Side-chain substitutions in a minibinder for a glycosyl transferase family 8 protein

How can a small protein cover nonpolar side chains while also satisfying the charged and polar groups among them? That is the problem at this mostly helical site on a glycosyl transferase family 8 C-terminal domain-containing protein from Bacillota, where leucine, isoleucine and phenylalanine lie alongside lysine, aspartate, threonine and glutamine. Nothing here is measured: all structures and effects on binding are computed predictions.

Target sequence: MNTKPMIPIFFTIDEGYAPWLSVALISLKENASKEYRYEVHVVYHDMSANTIIKLSEIADDDFSISFEEMPQTLDQLHDFAGNNYLRADYFTLTIFIRLFLADMFPQYDKAIYLDSDICVPGDISKMYTIDLKDNYLGVVNDYSIANIPELNHYVKDAIGVDKDHYFNSGILLMNFKKIRERELAKRFLDLMIKYHFDTIAPDQDYLNALCKDKVVYLDPTWDSMPCDLDEFENPQIIHYNLFDKPWCYDNVKYEKYFWDVAKRSGFYDEIVQYKKNYSDAQKKKDQESLALLVTRGNEIPDQEVTMRKIFESGQEERL

Starting binder, 65 residues: MSELDKAYDEASDKAWKDIKEGKDPEKASKLMEILAEIIEVKNNPELQKNEEEFIKKFKKELKKL

Structure prediction before any mutation:
């Protein structure tokens, strides 16, 4: 029996994210402390058996990788989402799976959730050992939007959180026990059904609104994002947030970390080909999508029903 | 607590239990439809004129689920 202390780590993906996940998994394993064993769970929606087999090859005796399909009972969530917050009538259920992990995996009291568009040069065990006390989450502020006034307006006036406390949902240290006791996922479901909030960042906005003032803010190097700021010298997790990703564009900050790992992935040729095929039309769509987020940032705060209004009025209580 | 609120709480608890168990997506879908309809009645004064009939309908449907 392996007697090392165990760290559970969660990813959520669909087929299209598997190449980036391979880089995340390789870097995560390579830099993790050997004092721990790691149980990695990939919760997926619509993924091929061949892709699962390829990703499974990364595992070893102290770094297990298992694959769990998203419950079909969640399929109806898109009927209750707000209008047009990502694309008209399209809604990726994998975004919301992170809200349900504590209930899906009752055997764990504490876990890490990671987006798949990352590279992990740091030792993940140093994040896991941070004491959350009675807080729900350990998080990093989403500073990549700090200089976009329309998004700061949205965060303050629609979500009801200060821009310096609006956290990214892609990198989460999670207090599963507390999340289950307070029924975060059930509250999220009830709010969706009752209000159909329009959101710019669906899971992120619900987490910020529900968990306000009940989080631990981690060192920013745990969520090192490409943006107008200079690169951190010692990034622990690099998170290729938003549209400026090294598999889409040239000269992305922190891209060297990604490519140094990608060369050792079974998906390397696919990643290189994907970048070569990333068309000018798709780059134009990325620019249009960012402009839409800015436009939505100005529109949502003026709606009759927003998260800020519902919580500040006392119509609903935070978690 | 109103009878509509009680019906909502029962439907919500059942929906949540089914979602956590992950086994019956048709039941989850039906419970979510009931929840949405209850909210519609609570927000619409014209529907509230027939509130007792809606409550009887919801209770009957919830017994089946």
């Amino acid at each position: 029996m392996n007697t090392k202390p165990m760290i559970p780590i969660f990813f959520t993906i669909d087929e299209g994210y598997a190449p980036w996940l391979s880089v995340a998994l390789i870097s995560l394993k390579e830099n993790a402390s050997k004092e721990y064993r790691y149980e990695v769970h990939v919760v997926y929606h619509d993924m091929s058996a061949n892709t699962i087999i390829k990703l499974s090859e990364i595992a070893d005796d102290d770094f297990s990788i298992s694959f769990e399909e998203m419950p079909q009972t969640l399929d109806q969530l898109h009927d209750f989402a707000g209008n047009n917050y990502l694309r008209a009538d399209y809604f990726t259920l994998t975004i919301f799976i992170r809200l349900f992990l504590a209930d899906m995996f009752p055997q764990y009291d504490k876990a890490i959730y990671l987006d798949s568009d990352i590279c992990v040069p740091g030792d993940i065990s140093k994040m896991y050992t941070i004491d959350l006390k009675d807080n729900y989450l350990g998080v990093v502020n989403d500073y990549s939007i700090a200089n976009i006034p329309e998004l700061n307006h949205y965060v303050k006036d629609a979500i009801g959180v200060d821009k310096d406390h609006y956290f990214n949902s892609g990198i989460l240290l999670m207090n599963f026990k507390k999340i289950r006791e307070r029924e975060l996922a059930k509250r999220f479901l009830d709010l969706m059904i009752k209000y159909h909030f329009d959101t710019i960042a669906p899971d992120q906005d619900y987490l910020n609104a529900l968990c306000k003032d009940k989080v631990v803010y981690l060192d920013p190097t745990w969520d090192s994002m490409p943006c107008d700021l200079d690169e951190f010298e010692n990034p622990q997790i690099i998170h290729y947030n938003l549209f400026d990703k090294p598999w889409c564009y040239d000269n992305v900050k922190y891209e060297k970390y990604f490519w140094d790992v990608a060369k050792r992935s079974g998906f390397y040729d696919e990643i290189v080909q994907y970048k070569k095929n990333y068309s000018d039309a798709q780059k134009k769509k990325d620019q249009e999508s960012l402009a839409l987020l800015v436009t939505r940032g100005n529109e949502i705060p003026d709606q009759e029903v927003t998260m800020r209004k519902i919580f500040e009025s006392g119509q609903e209580e935070r978690l | 607590m109103s009878e509509l609120d009680k019906a909502y709480d029962e439907a919500s608890d059942k929906a949540w239990k089914d979602i956590k168990e992950g086994k019956d997506p048709e039941k989850a879908s039906k419970l979510m439809e009931i929840l949405a309809e209850i909210i519609e009645v609570k927000n619409n004064p014209e529907l509230q004129k027939n509130e007792e009939e809606f409550i009887k309908k919801f209770k009957k449907e919830l017994k089946k689920l």

Each step alters the running best and is compared with it. Substitutions are always in the binder.

1. Problem: What does I39V, in the binder's second helix, do to the starting design? Solution: It is expected to help, and joins the running best. Ile39 rests against the target's Lys194, and valine keeps that contact with one carbon fewer. Lysine's hydrocarbon stem can accommodate either nonpolar partner, so the contacts do not explain the gain.

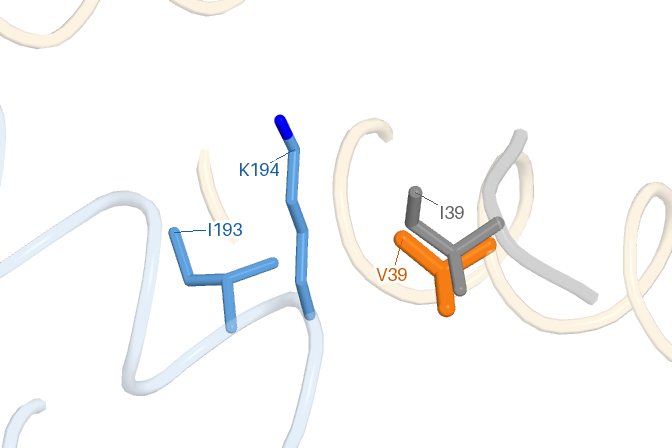
I39V beside target Ile193 and Lys194, with the old side chain in gray, the new one in orange and target residues in blue. The close-ups each come from a single predicted structure, whose polar contacts are dashed; the text counts only contacts that most of the models share.

2. Problem: How does Y8R, in the first helix, affect binding? Solution: It is predicted to be very harmful, so Tyr8 stays. The tyrosine hydrogen-bonds to target Asp190 and lies against Lys194, whereas the arginine variant cannot be placed reliably on the target. Arginine could in principle pair with the aspartate, but it probably loses the ring's fit and brings positive charge too near the lysine.

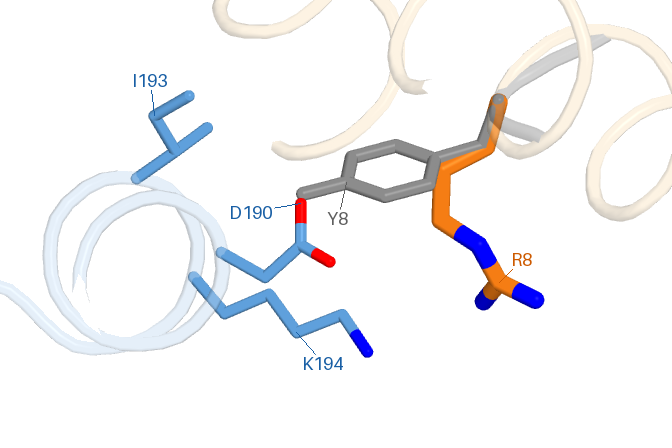
Y8R laid onto the earlier design's pose, with target Asp190, Ile193 and Lys194.

3. Problem: What follows when V39M puts a longer side chain in the second helix? Solution: The substitution is predicted to be harmless, with no clear benefit, and Val39 remains. Methionine still meets target Lys194, and the binder's Met32 picks up a contact with target Ile193. Position 39 appears to have room for nonpolar side chains of different lengths.

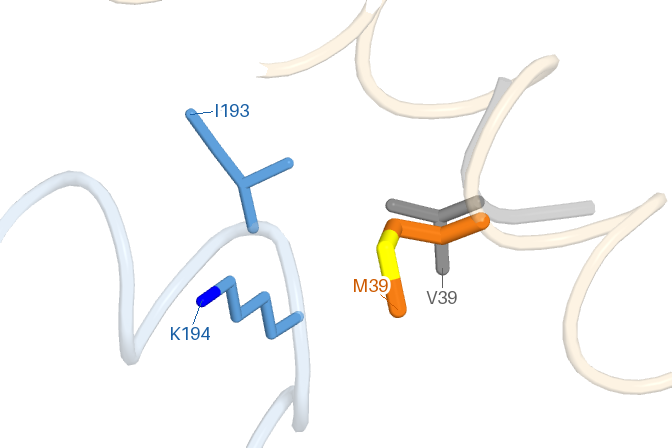
V39M with target Ile193 and Lys194.

4. Problem: How does the second helix respond to M32H? Solution: This is expected to hurt badly, and Met32 is retained. In the running best, methionine lies against target Gln76 and Phe80; with histidine, no dependable bound arrangement emerges. A flexible, nonpolar chain can mould itself to a phenyl ring, and the more rigid, polar imidazole probably fits that surface poorly.

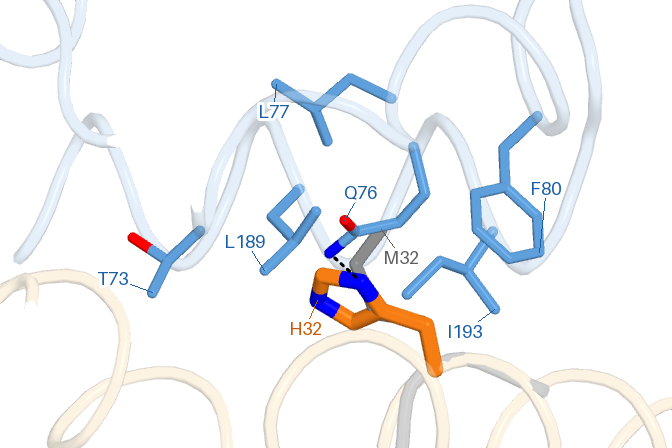
M32H among target Thr73, Gln76, Leu77, Phe80, Leu189 and Ile193.

5. Problem: What is the effect of A15N in the first helix? Solution: It is predicted to be helpful and is carried forward. Neither alanine nor asparagine makes a lasting contact with the target. Binder Met32 gains a contact with target Ile193, but the same contact brings no clear benefit in step 3, so the cause remains uncertain.

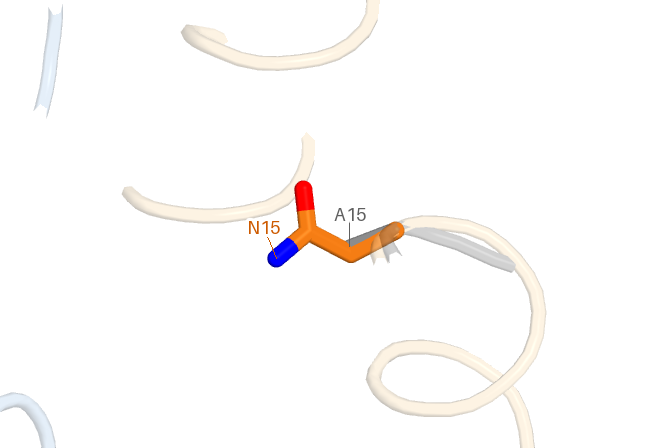
A15N, with no target residue near enough to be drawn.

6. Problem: What happens when D24S removes a charge from a binder loop? Solution: The change is expected to hurt, so Asp24 stays. Both residues only graze target Thr73. Elsewhere, binder Lys20 settles against target Asp103, while binder Ala36 loses touch with target Phe80. Asp24 directly precedes the second helix and may help position it, which would make the effect indirect.

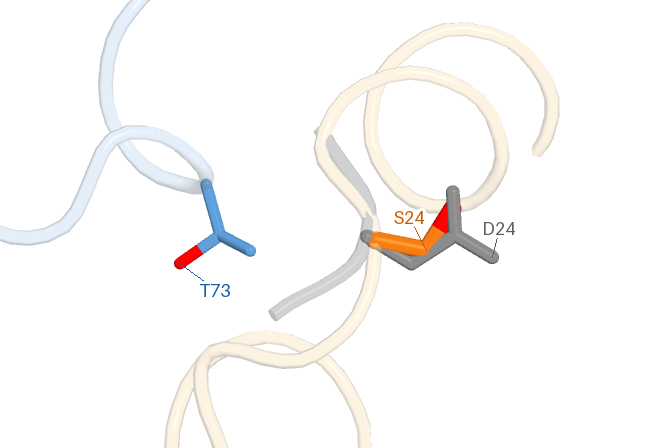
D24S near target Thr73.

7. Problem: How do S29T and V39E, both in the second helix, fare together? Solution: The pair is predicted to be harmful, and neither is kept. Ser29 sits against target Gln76, which threonine hardly reaches, while Glu39 preserves the contact with target Lys194 without forming a salt bridge. The looser fit at 29 or the new charge at 39 could be responsible; this step cannot separate them.

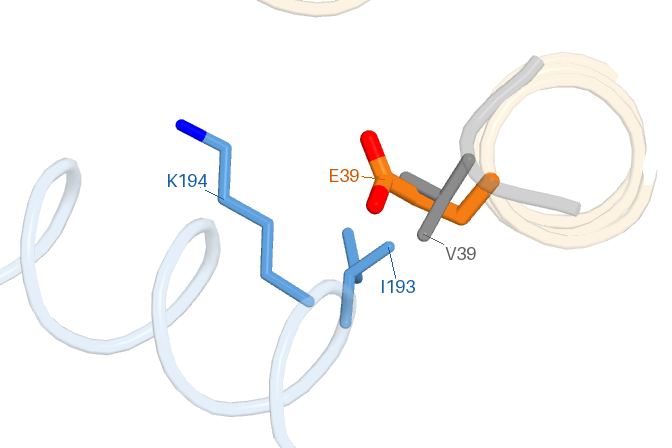
V39E with target Ile193 and Lys194.

8. Problem: What comes of placing an aromatic ring in the first helix with K20Y? Solution: It is expected to hurt severely, and the running best keeps Lys20. Lysine just brushes target Asp103, whereas tyrosine presses against both Asp103 and Phe100. Meanwhile, binder Trp16 loses target Phe100, and binder Ile19 loses target Leu74. The new ring seems to win its contacts by displacing more valuable ones.

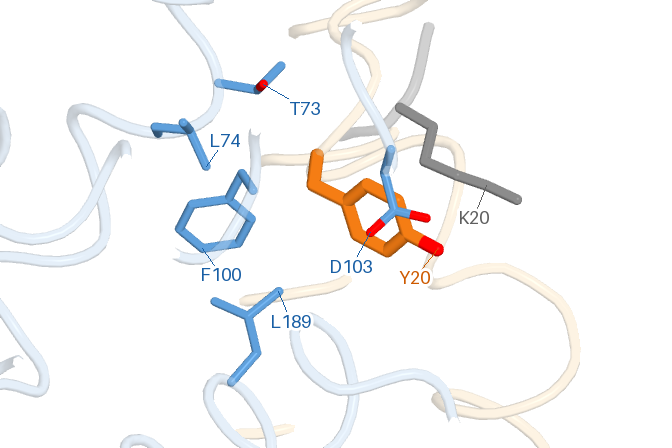
K20Y with target Thr73, Leu74, Phe100, Asp103 and Leu189.

9. Problem: How does D18V, in the first helix, compare with the running best? Solution: It is predicted to be helpful, and Val18 is adopted. Old and new side chains alike make only glancing contact with target Thr73. The binder's neighbouring Ile19, however, trades a backbone hydrogen bond to Thr73 for packing against it. Removing a nearby charge may favor this more nonpolar fit.

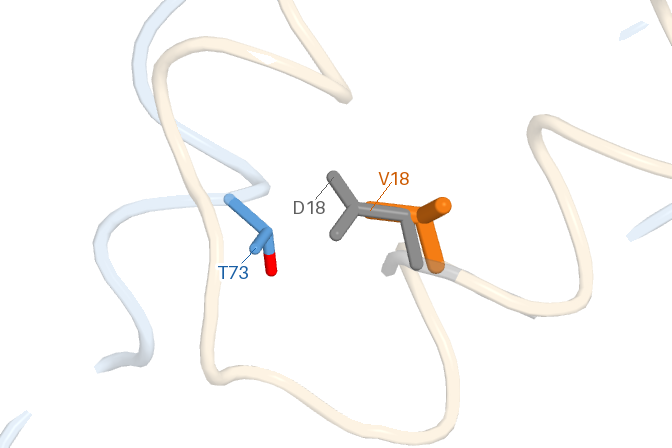
D18V near target Thr73.

10. Problem: What does W16I do in the first helix? Solution: The substitution is expected to hurt and is set aside. Trp16 spans target Phe100, Asp103, Ala185, Lys186 and Leu189, while isoleucine reaches only Ala185 and Lys186. Binder Ile19 reverts from packing to its backbone hydrogen bond with target Thr73, and binder Lys20 forms a salt bridge with target Asp103. These polar links apparently cannot replace the broad indole surface.

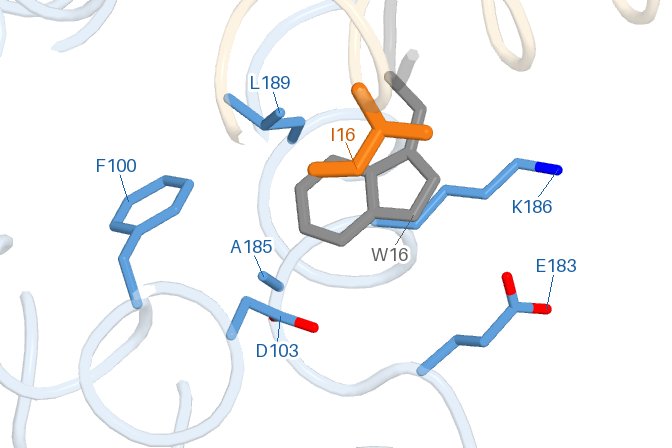
W16I with target Phe100, Asp103, Glu183, Ala185, Lys186 and Leu189.

11. Problem: What results when N44D adds a charge to a binder loop? Solution: Predicted binding is about the same, and Asn44 stays. Neither residue is in sustained contact with the target, which probably explains why exchanging an amide for a similarly shaped carboxylate matters so little.

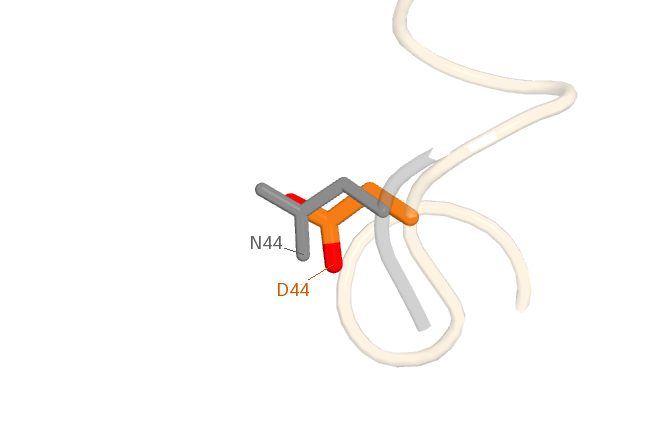
N44D, with no target residue close enough to show.

12. Problem: How does the design fare with I19N in the first helix? Solution: This is predicted to be highly harmful, so Ile19 remains. Isoleucine nestles against target Thr73, Leu74 and Phe100. Asparagine gives up that packing and makes a hydrogen bond to Thr73. An amide already bonds well to water, so the new link likely repays little of the lost hydrophobic burial.

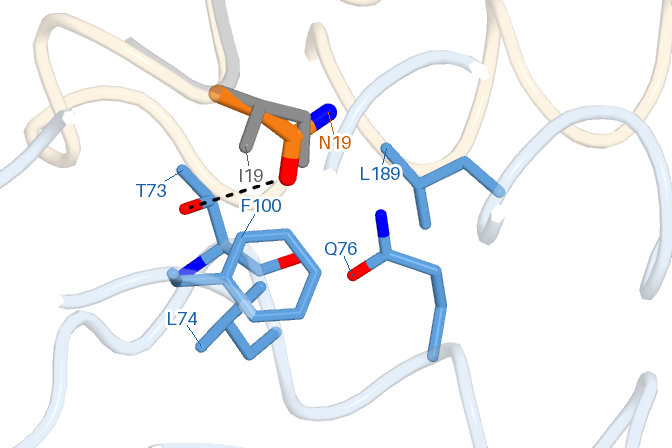
I19N among target Thr73, Leu74, Gln76, Phe100 and Leu189.

13. Problem: What is the joint effect of S29Q and E33D in the second helix? Solution: Together they are expected neither to help nor to hurt, and the running best is unchanged. Ser29 by now hydrogen-bonds to target Gln76; glutamine does so too and adds packing. Shortening Glu33 removes its marginal contact with Gln76. Both effects may be small, or they may cancel.

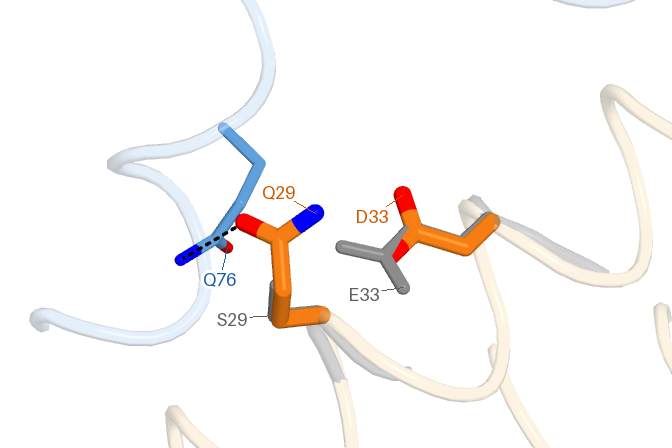
S29Q and E33D with target Gln76.

14. Problem: What happens when D13E lengthens an acidic side chain in the first helix? Solution: It is predicted to be harmless but offers no advantage, so Asp13 is kept. Either residue forms a salt bridge with target Lys186. The flexible lysine can presumably meet a carboxylate at either distance.

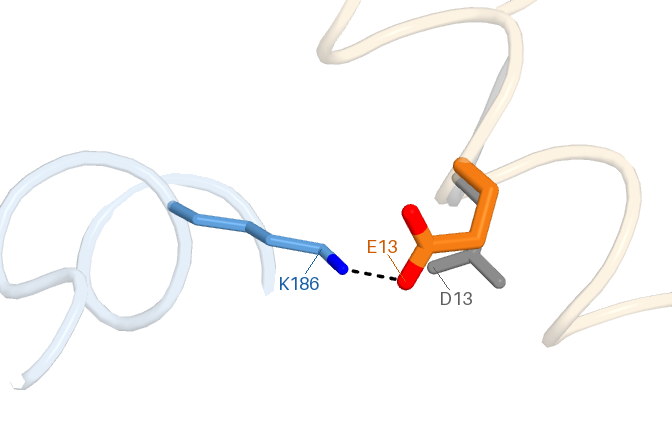
D13E with target Lys186.

15. Problem: How does W16R, in the first helix, affect binding? Solution: It is expected to hurt greatly, and Trp16 stays. Tryptophan covers target Phe100, Asp103, Ala185, Lys186 and Leu189, but the arginine variant has no trustworthy placement. Arginine would bring positive charge to a partly nonpolar patch beside a lysine. Taken with the milder loss in step 10, this suggests that both breadth and nonpolar character matter.

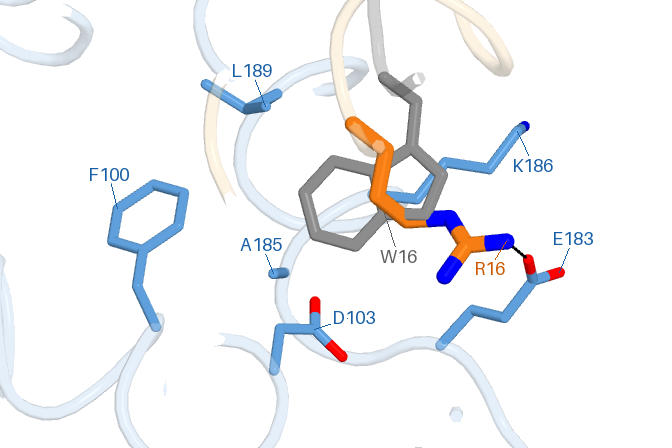
W16R with target Phe100, Asp103, Glu183, Ala185, Lys186 and Leu189.

16. Problem: What do L35M and V39M do together in the second helix? Solution: The pair is predicted to be helpful, and both enter the running best. As before, binder position 35 rests on target Ile193 and position 39 on target Lys194. Unbranched methionines may follow this surface more closely. V39M alone is neutral in step 3, but in an earlier design, and L35M is never tried alone, so the credit belongs to the pair.

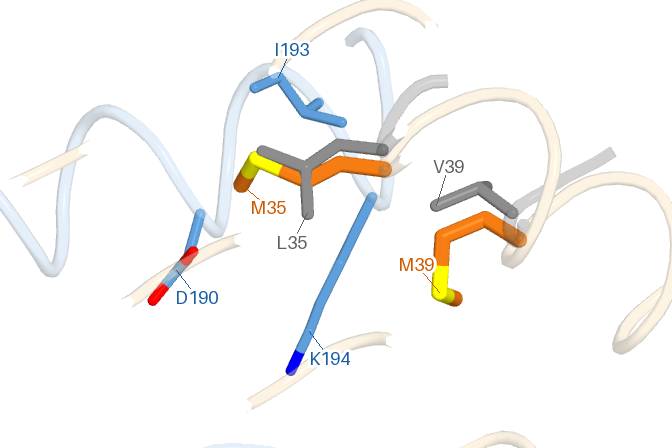
L35M and V39M with target Asp190, Ile193 and Lys194.

The best design overall comes from step 16. It differs from the start by A15N, D18V, L35M and I39M, and is predicted to be a far better binder, with a confidently modelled interface.

Final sequence: MSELDKAYDEASDKNWKVIKEGKDPEKASKLMEIMAEIMEVKNNPELQKNEEEFIKKFKKELKKL

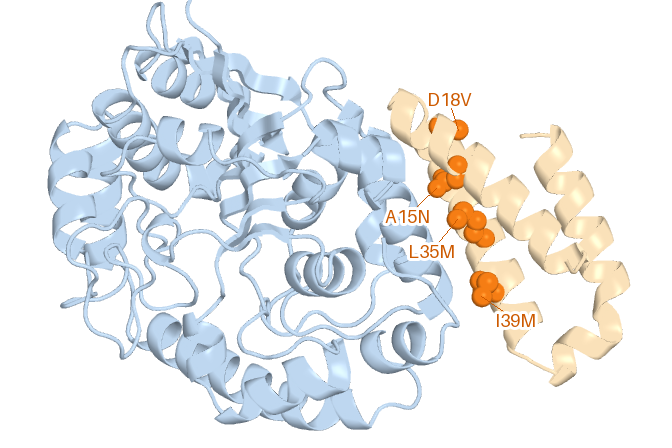
The whole final complex, with the target in pale blue, the binder in pale orange and side chains that differ from the start as orange spheres.

For this target, the predictions favor a nonpolar core supplied by two binder helices. Position 16 suits a broad aromatic ring covering target Phe100, Asp103, Ala185, Lys186 and Leu189. Position 19 suits a branched hydrocarbon against target Thr73, Leu74, Phe100 and Leu189, and position 32 a flexible nonpolar chain against target Phe80 and Ile193. The binder's Met35 and Met39 extend this surface over target Ile193 and Lys194. Binder Pro25, Ala28 and Ala36 also make contact, though no step varies them.

Around the core, the modelled interface pairs polar groups: binder Tyr8 and Ser12 with target Asp190, an acid of either length at 13 with target Lys186, and a hydrogen-bonding side chain at 29 with target Gln76. The predictions also favor Asn15 and Val18 in the binder, despite little or no direct contact. They argue against arginine at 8, polar or charged replacements at 16, 19 and 32, a smaller side chain at 16, a bulky ring at 20, serine at 24, and threonine at 29 combined with glutamate at 39.